The target is an HTH HARE-type domain-containing protein from Bacteroidia, possibly a single domain of it: MNLKESILLILSNKKAKRDGLHVKHIARHIHNLNNNLFSDANENGFDILKRKVNRILANDAKKKRKNMFVKVLNPKTNKFRKGYYKLRPTRLATTKTAN

The starting binder is a 126-residue nanobody (VHH): QVQLVESGGGLVQAGGSLRLSCAASGRTFDIYGMGWFRQAQGKEREFVATIMLISGSTYYTNSVKGRFTISRDDATNTVYLQMNSLKPEDTAIYYCAADGDVILTRRGVYVNPDYWGQGTQVTVSS

Here is the predicted structure of the unmutated complex.
Amino acid sequence: MNLKESILLILSNKKAKRDGLHVKHIARHIHNLNNNLFSDANENGFDILKRKVNRILANDAKKKRKNMFVKVLNPKTNKFRKGYYKLRPTRLATTKTAN
Amino acid sequence: QVQLVESGGGLVQAGGSLRLSCAASGRTFDIYGMGWFRQAQGKEREFVATIMLISGSTYYTNSVKGRFTISRDDATNTVYLQMNSLKPEDTAIYYCAADGDVILTRRGVYVNPDYWGQGTQVTVSS
Repeated sequence: MNLKESILLILSNKKAKRDGLHVKHIARHIHNLNNNLFSDANENGFDILKRKVNRILANDAKKKRKNMFVKVLNPKTNKFRKGYYKLRPTRLATTKTAN
Repeated sequence: QVQLVESGGGLVQAGGSLRLSCAASGRTFDIYGMGWFRQAQGKEREFVATIMLISGSTYYTNSVKGRFTISRDDATNTVYLQMNSLKPEDTAIYYCAADGDVILTRRGVYVNPDYWGQGTQVTVSS
């Protein structure tokens, strides 16, 4: 399972679909799947992994079309929450004018 | 509320094929995934396949990999399960399922759907 696929599955969690997750929490989840939680070597690998996760999310969210991830908007401030991403919402039927 | 209606079940000889269909209707906003579960008599309902609607990514239980294919029609609210090389062990009620929770663990992906169809019987004779 590649890194982008792991991000997709983590953000498919019900709470994550609703609220999004910060990059650090996404990276921590992936890190814990692959490593012993109490190893000192884990923290060096975590920083590298977090940078890779951030790059994937940011590059996907920049796309004009077919992006899977979006930044999370705070509706009270109308600003993006720094470092937060969620899945782009989808619909089973994409247009009403198709009828 | 989302309504799911399965079709395409039936009786088939071992080695044969069937295609199941699942049509979704009702409140279909923000549905992220659809899939199939099955329940053999006297056993717990088990995961078969899922498709993530945003990416088109597919996931299968090991016993059906290479034999079953899940797909969707982007123009309709319909998901398909193409079942090839059917075995008597595939005999079950097949349920369409939609959305819910997805949990990624070291042991794999767990899916807990919010919406279920009524099921369609698949019987594979030897």

The site has a helical part, including target E5, L9, S12, K14, K17, H29 and L33, and a loop part, including target M68 and R88 to T95. Broadly, the nanobody's CDR3 lies against the helices, CDR1 follows the loop, and CDR2 reaches both. Residues are numbered sequentially along each chain, without an antibody scheme. Nothing here is assayed: all structures and effects on binding are model predictions. Each variant is built on the best design so far, called the current lead, and compared with it.

## Variant 1

The M34→F, I54→H, G100→Q variant is predicted to lose much of its affinity. In the lead, binder M34 grazes target L92, I54 packs against target M68, R88 and T90, and the G100 backbone hydrogen-bonds to target K17. The variant has no reliable pose. Added bulk or polarity could be responsible, but the three mutations cannot be separated.

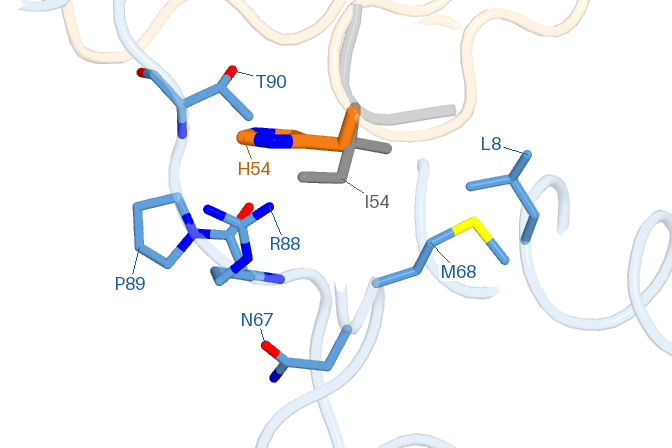
I54→H laid onto the earlier pose near target M68, R88 and T90, with the old side chain gray, the new one orange and target residues blue. Here and below, any dashes link polar atoms that lie close in one sampled model; the text goes by what most predictions agree on, which may be fewer bonds.

## Variant 2

With Y32→N, predicted binding is greatly diminished. The CDR1 tyrosine packs against target K17, L87 and P89, whereas the shorter asparagine reaches only K17. The pose shifts, and binder I31 loses its packing on target L92. In this sequence, the ring appears to brace CDR1 between helix and loop.

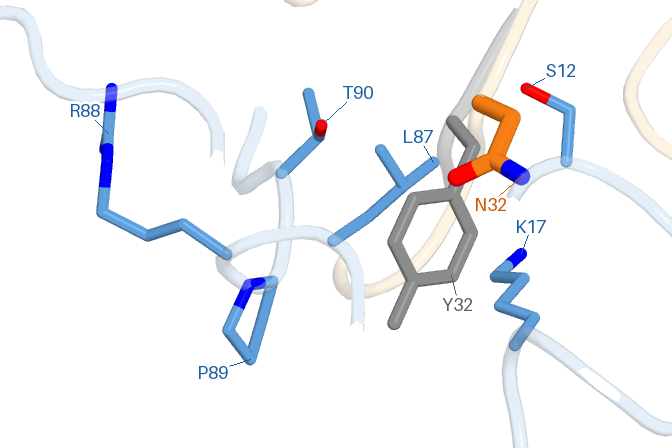
Y32→N with target S12, K17, L87 and P89.

## Variant 3

Computationally, the binder carrying F29→Y, S57→R and D114→T compares very unfavorably with the current lead. Binder F29 originally rests on target R91, S57 brushes target E5 and L8, and D114 forms a salt bridge with target K14. Threonine cannot supply that charge, which is one possible cause, but the variant's placement is too uncertain to tell.

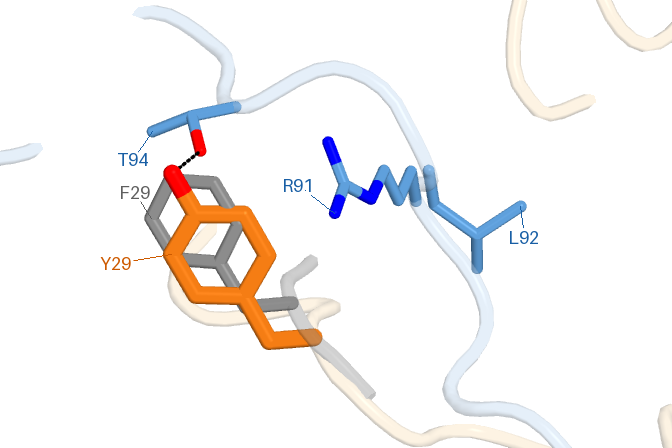
F29→Y with target R91, L92 and T94.

## Variant 4

Together, T28→S, D101→E and T105→S sharply decrease predicted affinity, and no dependable pose emerges. In the lead, binder T28 packs on target L92 and T105 only skims target L33. Binder D101 hydrogen-bonds to target N13 and the K14 backbone, and also packs against K14. Glutamate keeps the charge but may overreach these partners.

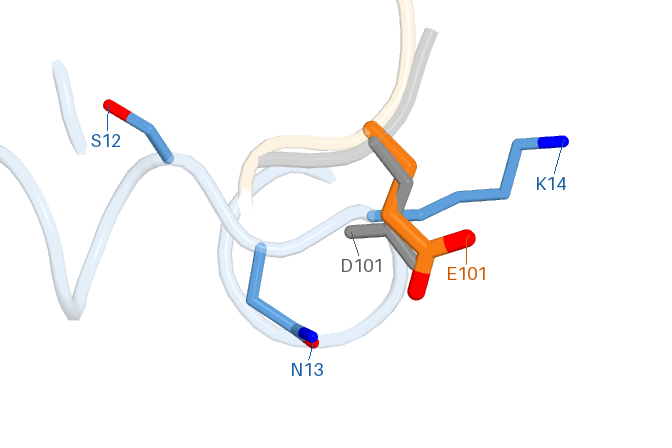
D101→E with target S12, N13 and K14.

## Variant 5

In the model, F29→D, D101→E and V111→F appear to compromise binding severely, again without a credible pose. Binder position 29 gives up the ring that lies on target R91, while V111 has no stable contact to lose. The recurrence of D101→E casts suspicion on the longer acid, although it is never tested alone.

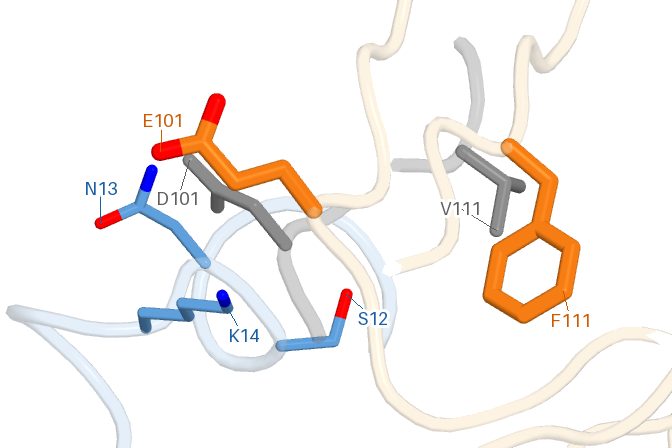
D101→E and V111→F, with target S12, N13 and K14.

## Variant 6

The G100→D variant suffers a large predicted loss of affinity and cannot be placed with confidence. An acid might seem suited to nearby target K17, but this CDR3 glycine bonds to the lysine through its backbone. Glycine probably permits a turn or close approach that a side chain obstructs, which would also fit G100→Q in variant 1.

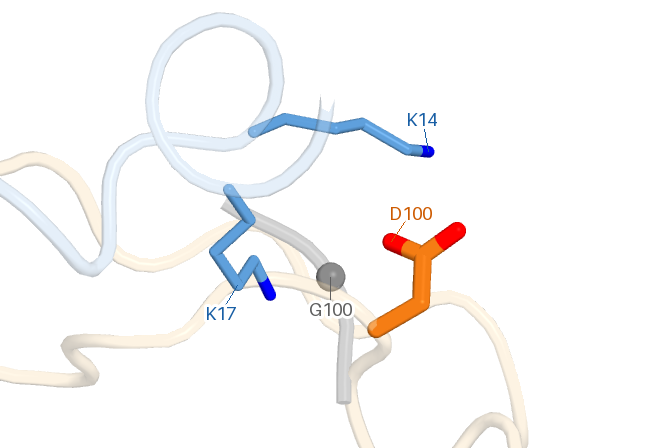
G100→D laid onto the earlier pose, with target K14 and K17.

## Variant 7

With L104→M, modelled binding is strongly diminished, and the pose becomes indeterminate. This CDR3 leucine nestles among target M1, S6, L9, I10 and L33, while its backbone hydrogen-bonds to target H29. Methionine is also hydrophobic, but it is unbranched and more flexible, so the pocket seems to select for shape as well.

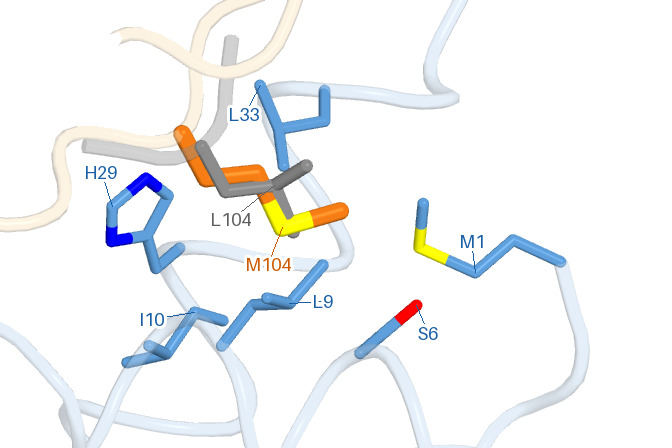
L104→M with target M1, S6, L9, I10, H29 and L33.

## Variant 8

The binder carrying D101→H is computed to bind far less favorably than the current lead, with no settled pose. A bulkier, largely neutral ring replaces the carboxylate that engages target N13 and K14. Taken with the glutamate variants, this suggests that the short reach of aspartate matters, probably along with its charge.

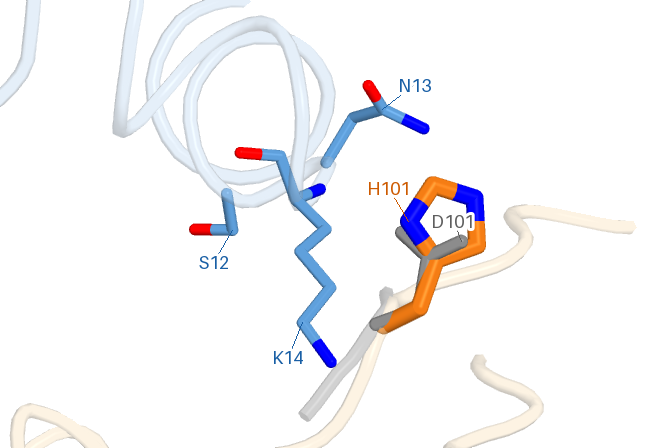
D101→H laid onto the earlier pose, with target S12, N13 and K14.

## Variant 9

The combination of I31→S, G33→F and V109→I increases predicted affinity. Binder S31, like the isoleucine, bonds to target T90 and packs on L92, but the bond now joins backbone to backbone. Binder I109 retains the packing on target L9, and F33, like the glycine, makes no lasting contact.

The surrounding CDR1 rearranges: binder T28 gains packing on target R91, F29 moves from R91 to L92, and D30 forms a salt bridge with R91. This reseating may explain the gain, though no single mutation can be credited. All three are carried forward.

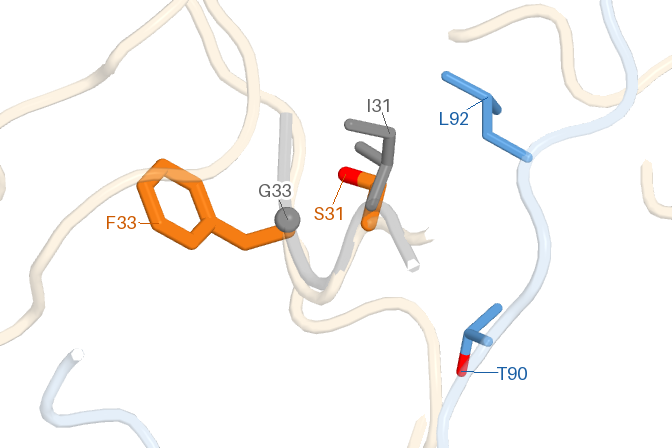
I31→S and G33→F, with target T90 and L92.

## Variant 10

M52→L appears neutral for predicted binding. Both methionine and leucine at this CDR2 position pack against target L8, so the contact seems to accept either hydrophobic shape. The lead retains M52.

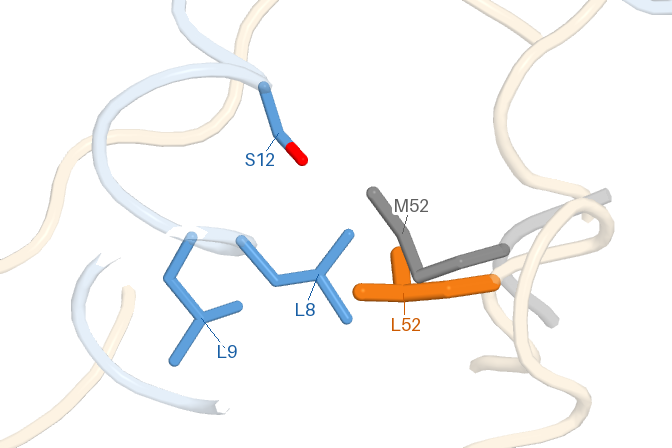
M52→L with target L8, L9 and S12.

## Variant 11

The Y32→N variant of the current lead gains predicted affinity. The tyrosine's contacts with target L87 and P89 go, but asparagine keeps the packing on target K17 and adds a hydrogen bond to the target S12 backbone. Binder D30, M52 and I54 gain packing on target T90, L9 and L8, respectively.

The same mutation is strongly unfavorable in variant 2, so its effect depends on the three mutations acquired since. Perhaps the reseated CDR1 no longer needs the ring as a brace and positions the amide to bond. This variant becomes the lead.

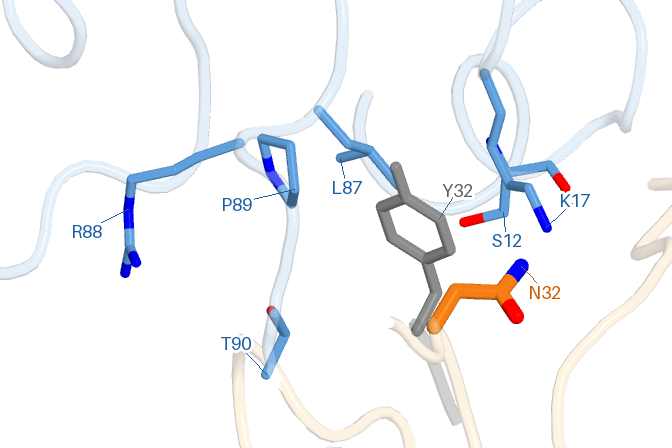
Y32→N with target S12, K17, L87 and P89.

## Variant 12

With L53→F, D99→R and R106→Y, predicted binding is much diminished. Binder position 53 loses its packing on target L92. Charge reversal at binder 99 removes the salt bridge with target K17 and may repel it. Binder R106 bonds to the backbone of target N32 and N35 and packs on L33, whereas tyrosine merely grazes L33.

Binder T28 also loses target R91, and S31 loses target T90 and L92. New packing of binder I54 on target L87 evidently does not offset these widespread losses.

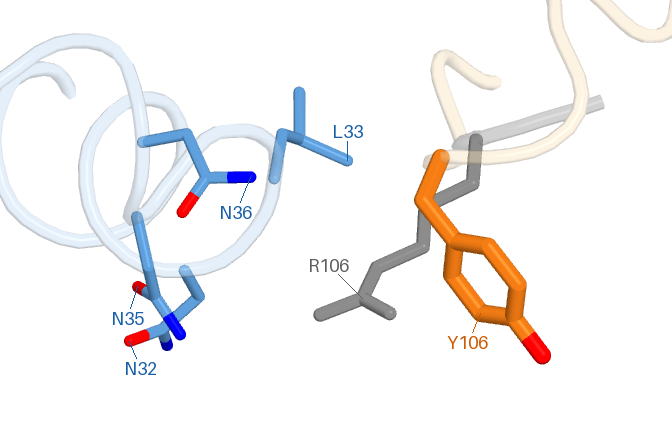
R106→Y with target N32, L33, N35 and N36.

## Variant 13

Computationally, the binder carrying V102→H, L104→A and D114→N fares far worse than the current lead and has no trustworthy pose. Binder V102 normally packs on target S12 and pairs with the backbone of S12 and N13, where histidine may crowd it. Alanine would leave the pocket around binder 104 largely empty, and asparagine cannot form a salt bridge with target K14. Any of these could contribute.

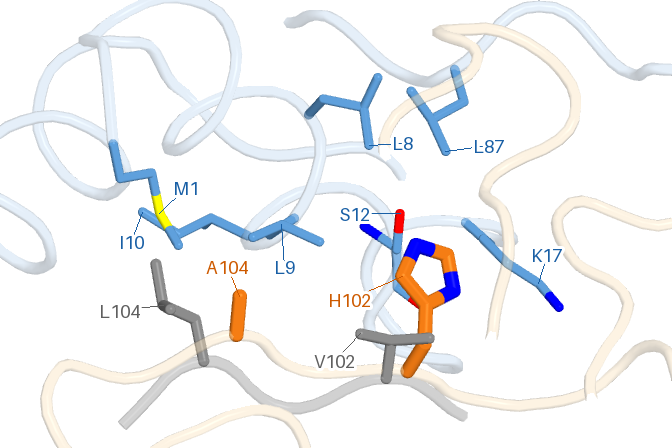
L104→A and V102→H laid onto the earlier pose, with target M1, L9, I10, S12 and K17.

## Variant 14

Introducing D30→S, S31→T and L104→Q markedly decreases predicted affinity. Binder S30 bonds to the target T90 backbone but gives up the salt bridge with R91. Binder T31 still engages target T90 and L92, though without backbone pairing, and F29 loses its backbone bond with target L92.

Binder Q104 retains target S6, L9 and L33 but loses M1, I10 and the bond to H29. A polar amide plausibly suits this greasy pocket poorly, although the CDR1 mutations may share responsibility. Binder R106 gains packing on target N36, without rescuing the variant.

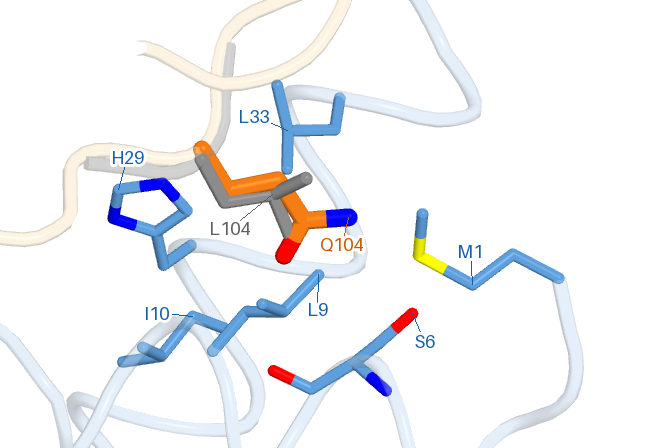
L104→Q with target M1, S6, L9, I10, H29 and L33.

## Variant 15

On the current lead, M52→L again appears neutral in the model. Binder M52 now touches target L8 and L9, while leucine touches only L8. Binder S31 gains a hydrogen bond to target T90 as D30 loses its packing there. These small exchanges seem to balance, and M52 stays.

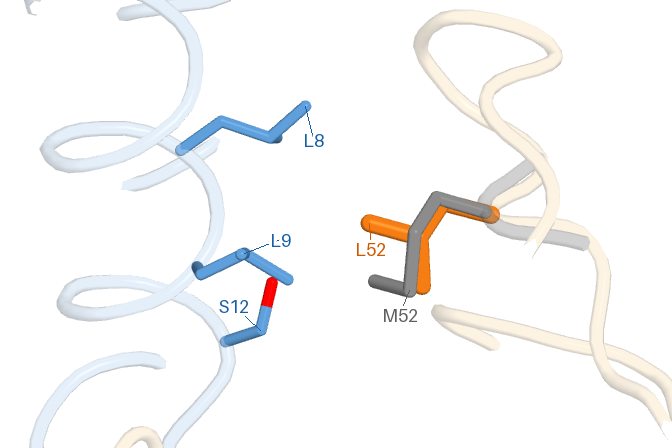
M52→L with target L8, L9 and S12.

## Variant 16

The L53→V, I103→K, V111→F variant is predicted to gain affinity. The mutated positions do little to explain why: binder 53 still packs on target L92, 103 still only brushes target N13, and 111 remains without a stable contact.

Elsewhere, binder S31 gains a hydrogen bond to target T90, I54 packs on T90, and I109 reaches target M1. Binder M52 and I54 leave target L8, and V102 loses its backbone bond with target S12. The benefit may be an indirect adjustment of the loops. All three mutations are retained.

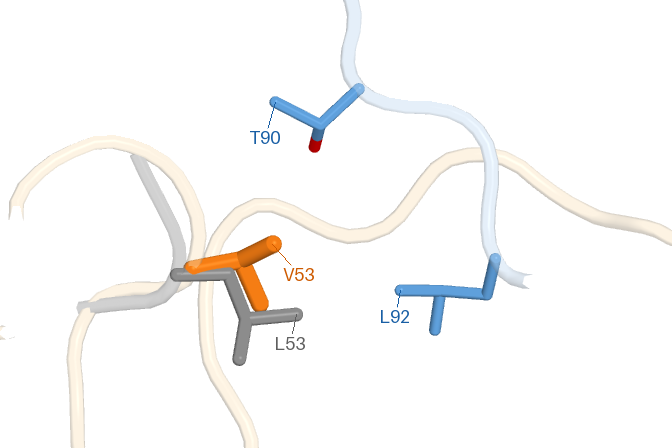
L53→V with target T90 and L92.

## Variant 17

With K103→A, predicted binding is preserved. The slight contact of this CDR3 residue with target N13 disappears. Binder R106 gains a bond to the target N35 backbone, while S31 loses a hydrogen bond to target T90 and I54 its packing there. The lysine therefore seems dispensable, though the lead keeps it.

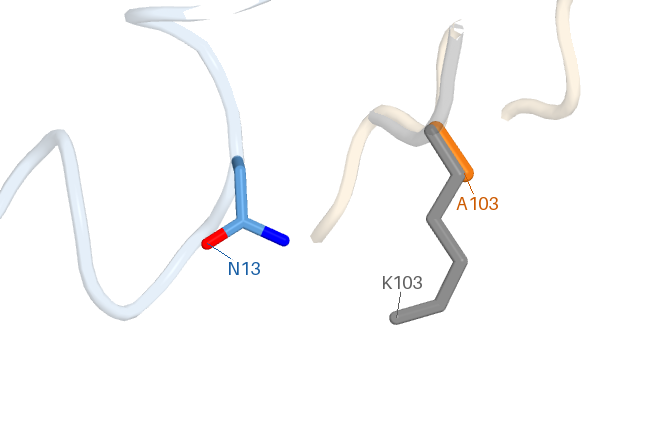
K103→A with target N13.

## What the target favors

The best design is variant 16, which carries I31→S, Y32→N, G33→F, L53→V, I103→K, V109→I and V111→F. It has a confidently modelled interface and is predicted to bind far better than the starting nanobody.

Its sequence is: QVQLVESGGGLVQAGGSLRLSCAASGRTFDSNFMGWFRQAQGKEREFVATIMVISGSTYYTNSVKGRFTISRDDATNTVYLQMNSLKPEDTAIYYCAADGDVKLTRRGIYFNPDYWGQGTQVTVSS

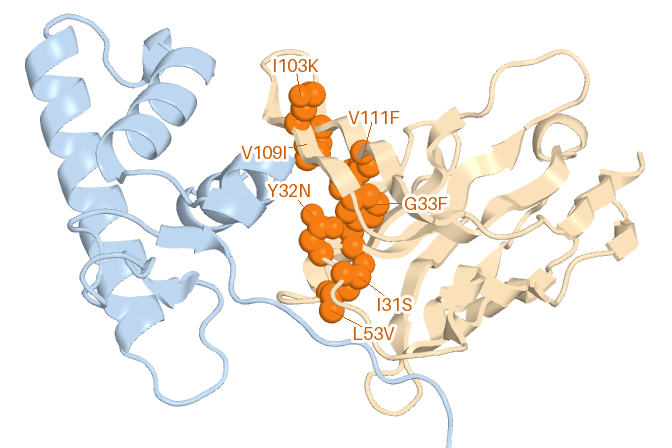
The final complex, with the target pale blue, the binder pale orange and side chains that differ from the start as orange spheres.

On the helices, the predictions favor leucine at binder 104 in the hydrophobic pocket, flanked by aliphatic residues at 102 and 109. They favor aspartates at binder 99, 101 and 114 facing target K17, N13 and K14, with glycine at 100. Among these, single mutations support 100, 101 and 104, while the rest are inferred from contacts and combined mutations. Binder Y59 against target E5 and L9, and R106 against target N32 and L33, complete this face.

Along the target loop, the predictions favor serine at binder 31, pairing with the T90 backbone, and aliphatic residues at 53 and 54 against target L92 and T90. Asparagine at binder 32 is favored only in the background containing S31, F33 and I109. Binder positions 52 and 103 tolerate the substitutions tried. The predictions argue against adding a side chain at binder 100, lengthening or neutralizing the CDR3 acids, and replacing L104, even with another hydrophobic residue such as methionine.